User: The target is an amphi-Trp domain-containing protein from Thermodesulfobacteriota.

Target sequence: MMSKQKFTYDSIQDVNSVKRYLKSLIRSIDEGKITLTSEDDSIDLKIRNLLHFSIEARKKGRKNRLTLEMRWTDKKEFPIEDDSKPVKISS

Starting nanobody, numbered sequentially: DVQLVESGGGLVQAGGSLRVSCAASGRTYSIRATGWFRQAPGKEREFVAAINSRSGSTYYADSVKGRFTISRDSAKNTVYLQMNSLKPEDTAVYYCAAAVRFPGIFINRQEQYDYWGQGTQVTVSS

A model of the two together, with the target as the first chain:
């Protein structure tokens, strides 16, 4: 999609730093908005009361992975349908 | 073992300007980011601006972009917040904070900051 924003972050952190990031995430959720910021960019995500939440954990030998995902849709006014394009940007 | 002291707060008319300062002492070489937060009566502390101690990159809350400028004088270990076009909504106690590990994507979050000053009152009259 031409207008989507993407914000990515990757780093190696010790456990205490990860805990501080999670604390900031929890507080952001409490306040209803998550703001992620880099030197030249930022993204604001408004949290809703209901969201899709999933956790996936994998263990292979000595390697471990934990993935957490939250998904939701912002509130918005209903768009006026264009009768000339019945199959549109619905994907 | 980092101490932060804010100064420069006061009373100013709406539309006016004010500069607040944050002087750091102690193990100042360990500071990776310095931020300004503010707290109005009855509200939670909120992010205003921050500066990366190594790169000098600056970060601002949307509510102050274009009006406030954060800067650093590394020779004096002092960070400044120049506040222009002040509004009554800017009235708050302004706190300086320092982080010894760069906060990264949560530079706007108070939980990332290790040391805090006592605050300086800024009051904007209408």
């Amino acid at each position: 999609m031409m207008s989507k924003q993407k914000f990515t972050y990757d780093s190696i952190q010790d456990v205490n730093s990860v805990k501080r990031y999670l604390k900031s995430l929890i507080r952001s959720i409490d306040e209803g908005k998550i703001t992620l910021t880099s030197e030249d960019d930022s993204i604001d995500l408004k949290i809703r009361n209901l969201l899709h939440f999933s956790i996936e954990a994998r263990k292979k030998g000595r390697k471990n992975r934990l993935t957490l995902e939250m998904r939701w849709t912002d509130k918005k006014e209903f768009p006026i349908e264009d009768d000339s394009k019945p199959v549109k940007i619905s994907s | 073992d980092v101490q932060l002291v804010e100064s420069g707060g006061g009373l100013v008319q709406a539309g006016g300007s004010l500069r607040v300062s944050c002087a750091a002492s102690g193990r100042t070489y360990s500071i990776r980011a310095t931020g300004w937060f503010r707290q109005a009566p009855g509200k939670e502390r909120e992010f205003v601006a921050a500066i990366n101690s190594r790169s000098g990159s600056t970060y601002y809350a949307d509510s102050v972009k274009g009006r406030f400028t954060i800067s650093r004088d590394s020779a004096k270990n002092t960070v400044y917040l120049q506040m222009n076009s002040l509004k009554p909504e800017d009235t708050a106690v302004y706190y300086c904070a320092a982080a010894v590990r760069f906060p990264g994507i949560f530079i706007n979050r108070q939980e990332q900051y290790d040391y805090w000053g006592q605050g300086t009152q800024v009051t904007v009259s209408s």

All structures and binding changes here are computed predictions, not observations.

Would mutating the binder from N to Y at position 52 and F to G at position 102 be expected to raise or lower binding?

Advisor: Raise it, most likely. In CDR2, N52 has no steady contact, whereas the longer Y52 hydrogen-bonds to target T37 and rests against S38 and E39. In CDR3, F102 only grazes target Y21, so glycine gives up little. Either mutation could be responsible, and this mutant becomes the parent sequence.

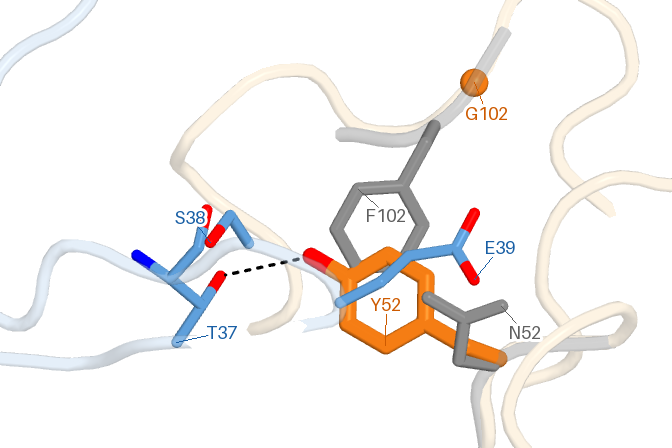
N to Y at 52 and F to G at 102 near target T37, S38 and E39, with old side chains gray (overlaid on the new pose), new ones orange and target residues blue. These views use one predicted model apiece and draw its polar contacts as dashes; the text counts only contacts that most of the models share.

User: Is Y to F at position 52 with R to N at position 101 an improvement or a regression?

Advisor: Neither; it is predicted to perform on par, so the parent sequence stays. F52 still touches target S38 and E39 but loses the hydrogen bonds to T37. In CDR3, N101 removes a positive charge near target R20. The effects may cancel, or both may be small.

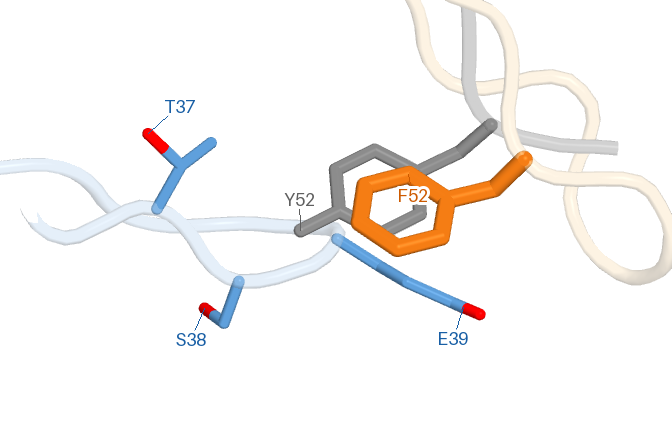
Y to F at 52, with target T37, S38 and E39.

User: Classify the predicted effect of Y to K at position 59 with F to H at position 106 as affinity-enhancing, affinity-reducing or neutral.

Advisor: Strongly affinity-reducing, by prediction. The mutant has no reliable modelled pose. In the parent sequence, Y59 lies against target T37 and S42, while F106 nestles among Y21, S24, L25 and L36. Polar histidine plausibly suits that largely hydrophobic patch poorly, though losing the Y59 ring may also matter.

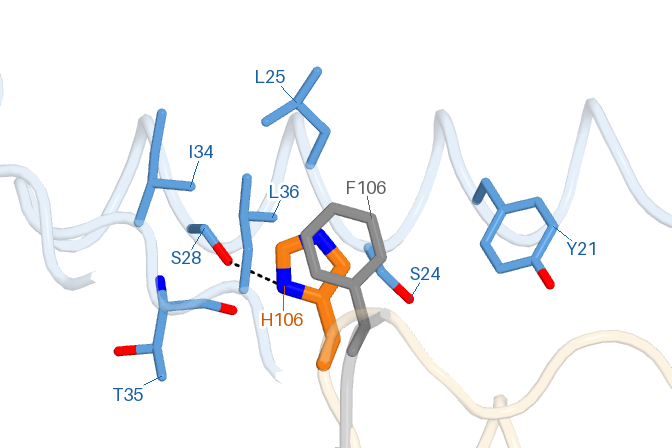
F to H at 106, with target Y21, S24, L25 and L36.

User: What is the expected binding outcome of I to V at position 105 with R to P at position 109?

Advisor: Greatly diminished binding is predicted, and the mutant cannot be placed with confidence. I105 normally contacts target F7, Y9, Y21 and L36, and R109 forms a salt bridge with target E31. Valine has less hydrophobic reach, while proline removes the charge and may distort CDR3.

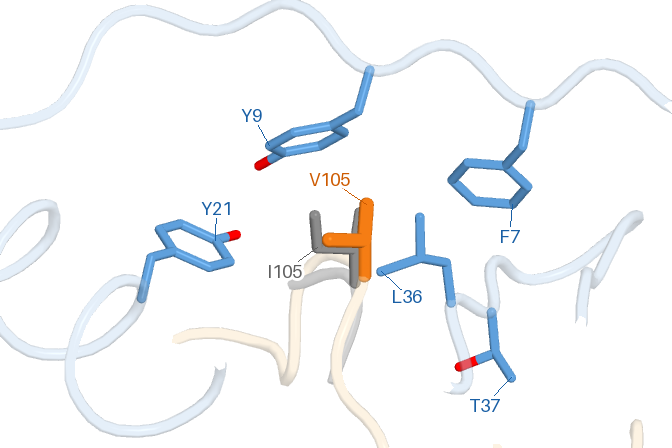
I to V at 105, with target F7, Y9, Y21 and L36.

User: Would P to E at position 103 with R to Y at position 109 be expected to raise or lower binding?

Advisor: Lower it, most likely. Where P103 only brushes target Y21, E103 hydrogen-bonds to it through the backbone and touches Y9. Y109 lies along the target helix at S24, R27 and S28 but cannot form the E31 salt bridge. Binder I105 also loses its backbone bond to target T37, and these losses may outweigh the gains.

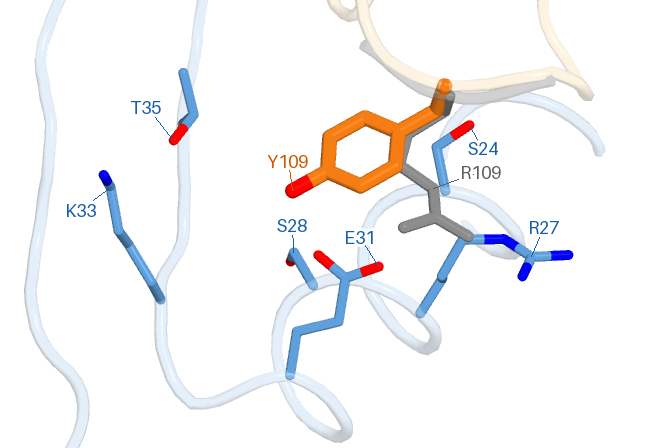
R to Y at 109, with target S24, R27, S28 and E31.

User: Is R to K at position 54 with R to D at position 101 an improvement or a regression?

Advisor: Neither; predicted binding is about the same, and the parent sequence stays. K54 hardly reaches target E39, losing the arginine's salt bridge. D101 removes the like-charge pairing with target R20 but forms no bridge to it. A loss may be offsetting a gain.

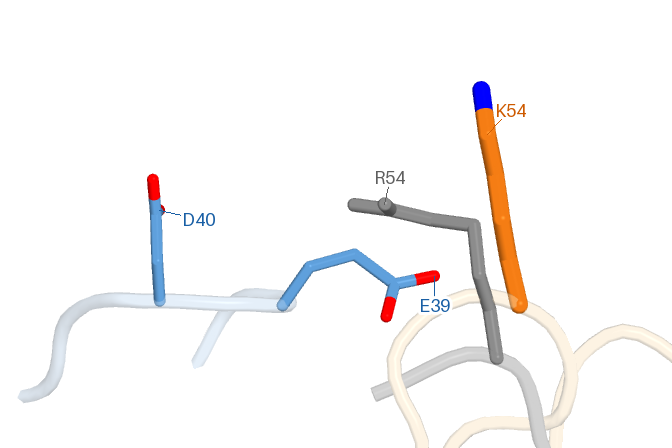
R to K at 54, with target E39 and D40.

User: How would you classify R to K at position 109 with Q to M at position 112?

Advisor: Affinity-enhancing, in the prediction. K109 keeps the salt bridge to target E31 and the contacts with S24 and R27, and adds S28. M112 trades glutamine's hydrogen bonds to target R20 and S24 for packing against R20 and Y21, whose carbon chain and ring may suit a nonpolar neighbor. The pair carries forward as the new parent sequence.

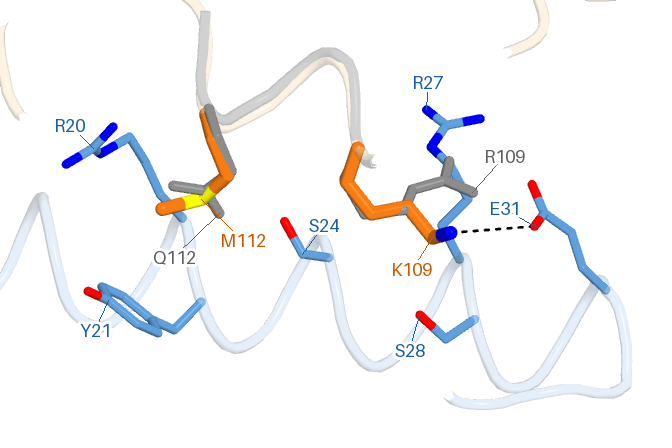
R to K at 109 and Q to M at 112, with target R20, Y21, S24, R27 and E31.

User: What is expected from R to S at position 101 with P to D at position 103?

Advisor: Much weaker binding is predicted. S101 hydrogen-bonds to target R20, which R101 leans against, and D103 bonds to Y9 and Y21, where proline has no steady contact. However, binder I105 loses target L36, and I107 loses its backbone bond to target T37. The contacts do not clearly explain so large a drop.

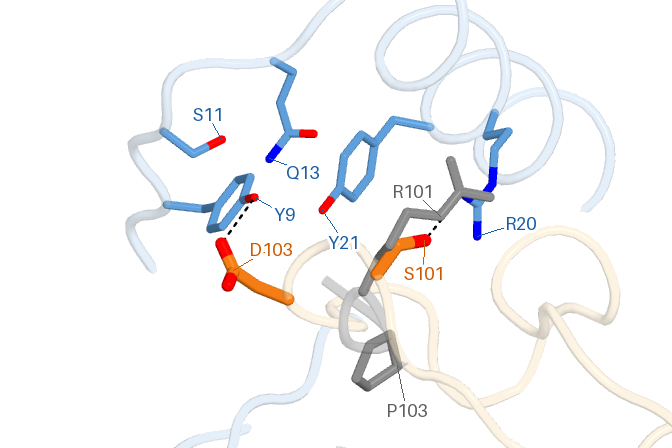
R to S at 101 and P to D at 103, with target Y9, R20 and Y21.

User: Would R to S at position 101 with G to P at position 102 be predicted to raise or lower binding?

Advisor: Lower it sharply, most likely, and no dependable pose emerges. R101's contact with target R20 is at stake, while G102 scarcely touches that residue. Glycine can adopt backbone angles that proline cannot, so the loop's shape may suffer.

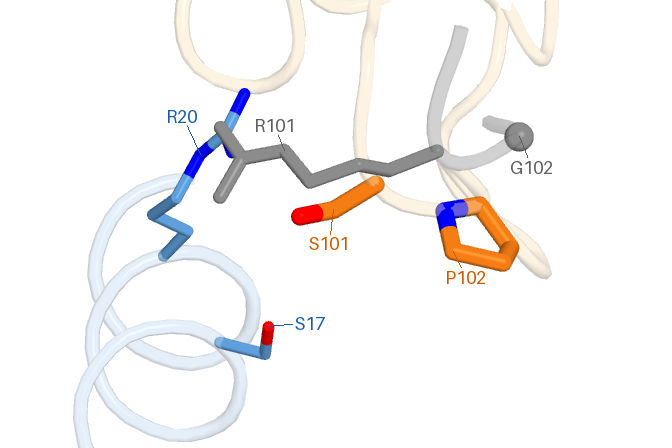
R to S at 101 and G to P at 102, with target S17 and R20.

User: Is G to P at position 102 with P to D at position 103 an improvement or a regression?

Advisor: A large predicted regression. P102 makes no steady contact, while D103 gains backbone hydrogen bonds to target Y9 and Y21. Binder I105 loses target L36, and framework E44 loses its salt bridge to target R27. Moving the proline one place earlier may strain CDR3.

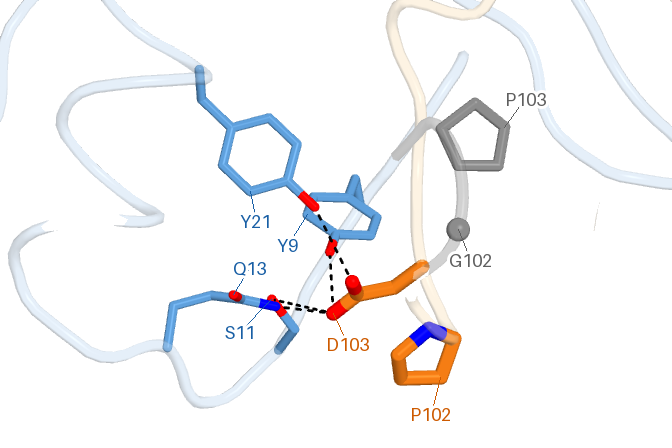
G to P at 102 and P to D at 103, with target Y9 and Y21.

User: How would you classify G to P at position 102 with I to V at position 107?

Advisor: Strongly affinity-reducing, as modelled, with no trustworthy pose. I107 normally touches target T37 and bonds to it through the backbone, which valine could in principle do too. P102 is the likelier culprit, since it fares badly alongside three different mutations.

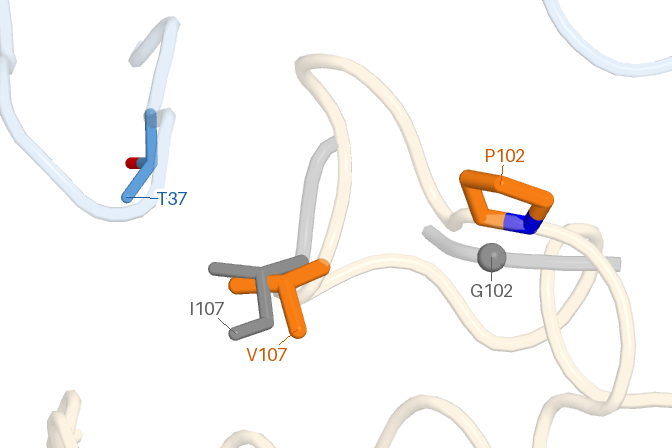
G to P at 102 and I to V at 107, with target T37.

User: What is expected from T to I at position 34 with R to S at position 101?

Advisor: Greatly diminished binding is expected. Neither residue at CDR1 position 34 makes steady target contact, and S101 again replaces arginine's packing against target R20 with a hydrogen bond. The contacts do not explain the drop. Every S101 mutant fares badly, yet N and D appear tolerated in an earlier parent sequence, so arginine itself may not be essential.

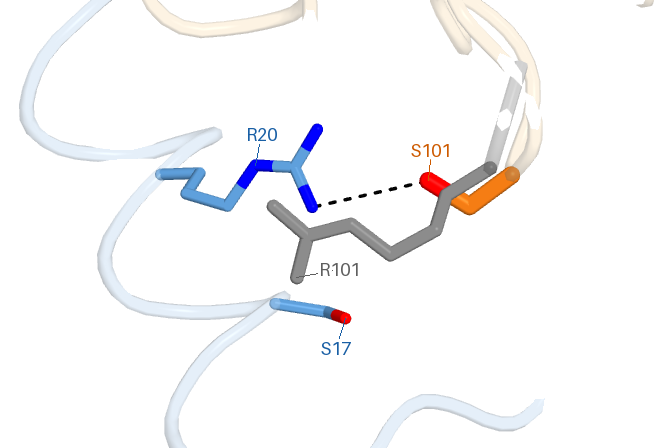
R to S at 101, with target S17 and R20.

User: Would S to Y at position 55 with F to L at position 106 be expected to raise or lower binding?

Advisor: Lower it substantially, most likely. S55 hydrogen-bonds to target E39, and Y55 rests against that residue, bonding through its backbone. L106 keeps target S24, L25 and L36 but loses Y21, and neighboring binder I107 loses its backbone bond to target T37. Leucine may fill the patch less well than a ring.

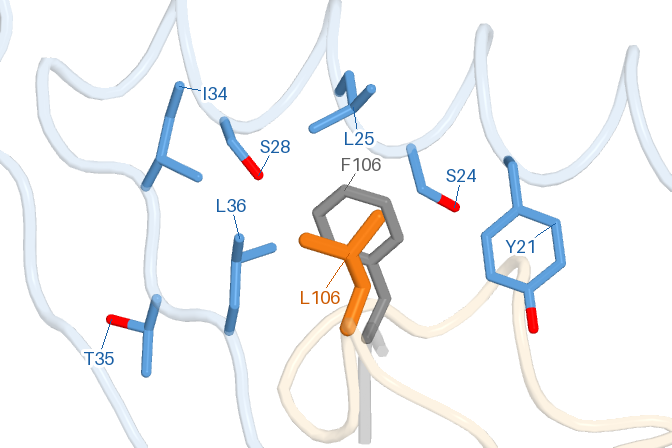
F to L at 106, with target Y21, S24, L25 and L36.

User: Is S to I at position 55 with F to L at position 106 an improvement or a regression?

Advisor: A large regression, by prediction. I55 meets target E39 much as Y55 does. This time L106 touches the same target residues as phenylalanine, including Y21, yet the I107 backbone bond is again lost. That hints that shape matters at 106, although both mutants also put a bulky residue at 55.

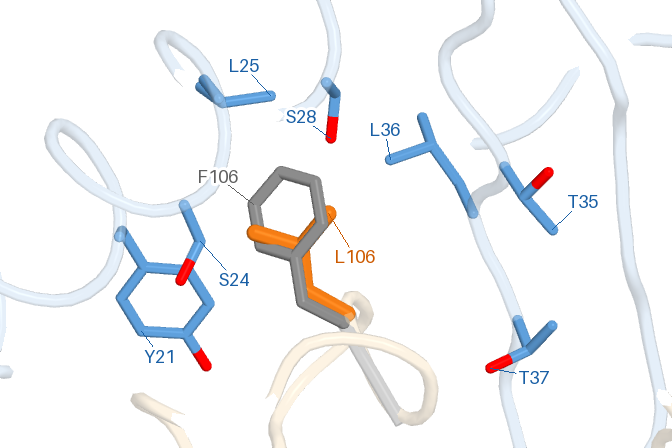
F to L at 106, with target Y21, L25, L36 and T37.

User: How would you classify Y to S at position 52 with E to D at position 111?

Advisor: Affinity-reducing, in the prediction. S52 hydrogen-bonds to target E39 but gives up the ring's contact with S38 and E39. D111 keeps the salt bridge to target R27, while its packing shifts from R27 to K23. Since F52 appears tolerated, the missing ring may matter, but the shorter acid could also contribute.

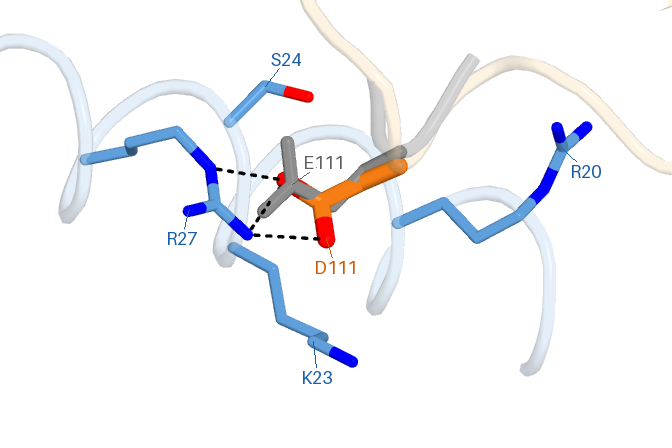
E to D at 111, with target K23 and R27.

User: What is expected from F to E at position 106 with K to M at position 109?

Advisor: Far weaker binding is predicted, and the pose is too uncertain to read. Glutamate puts a charge where F106 meets target L25 and L36, and methionine cannot replace K109's salt bridge to target E31. Either could be costly.

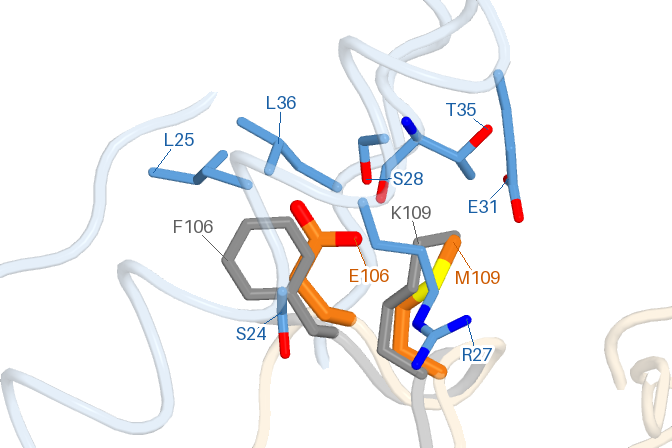
F to E at 106 and K to M at 109, with target L25, E31 and L36.

User: Would P to D at position 103 with G to V at position 104 be predicted to raise or lower binding?

Advisor: Raise it, most likely, so this becomes the parent sequence. Unlike proline, D103 hydrogen-bonds to target Y9 and, through its backbone, to Y21. Like glycine, V104 only skims the target, here at T37 and S38. Binder Y52 regains hydrogen bonds to target T37, though I105 loses target F7 and L36. D103 makes similar contacts in mutants that fare badly, so its value seems to depend on the neighboring residues. Valine may help by restraining the loop.

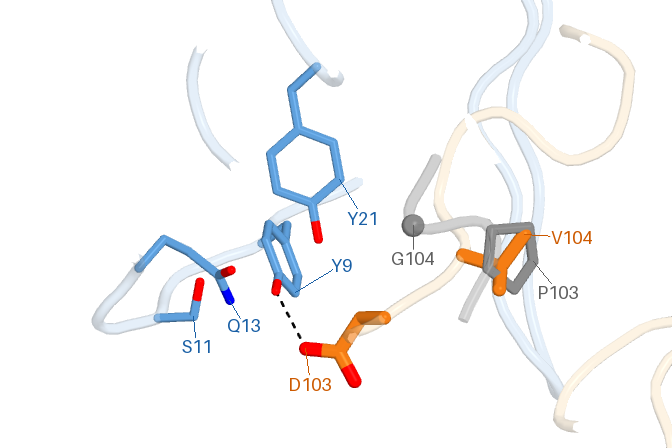
P to D at 103 and G to V at 104, with target Y9 and Y21.

User: Which design is best overall, and what does this target want from a binder?

Advisor: The best carries Y52, G102, D103, V104, K109 and M112. It is predicted to bind far better than the starting nanobody, with a confidently modelled interface.

Final sequence: DVQLVESGGGLVQAGGSLRVSCAASGRTYSIRATGWFRQAPGKEREFVAAIYSRSGSTYYADSVKGRFTISRDSAKNTVYLQMNSLKPEDTAVYYCAAAVRGDVIFINKQEMYDYWGQGTQVTVSS

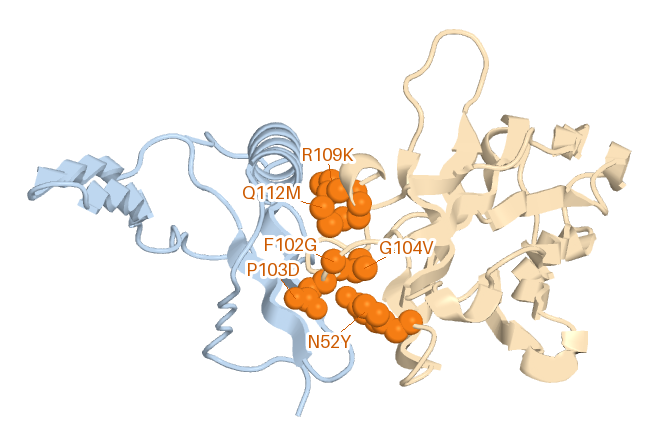
The final complex, with the target pale blue, the binder pale orange and side chains that differ from the start as orange spheres.

The predictions favor a hydrophobic center in CDR3, with F106 against target Y21, L25 and L36, I105 against Y9 and Y21, and backbone bonds from binder positions 105 and 107 to target T37. Along the target helix, they favor nonpolar M112 against R20 and Y21, a positive residue at 109 for E31, and acids at 111 and 114 for R27 and R20. In CDR2, they favor an aromatic ring at 52 beside target S38 and E39, with S55 and Y59 retained. D103, facing target Y9, is favored together with G102 and V104.

They disfavor replacing F106, removing the charge at 109, and introducing P102 or S101. Because every mutant changes two positions, these preferences are inferences, firmest where the same result recurs alongside different mutations.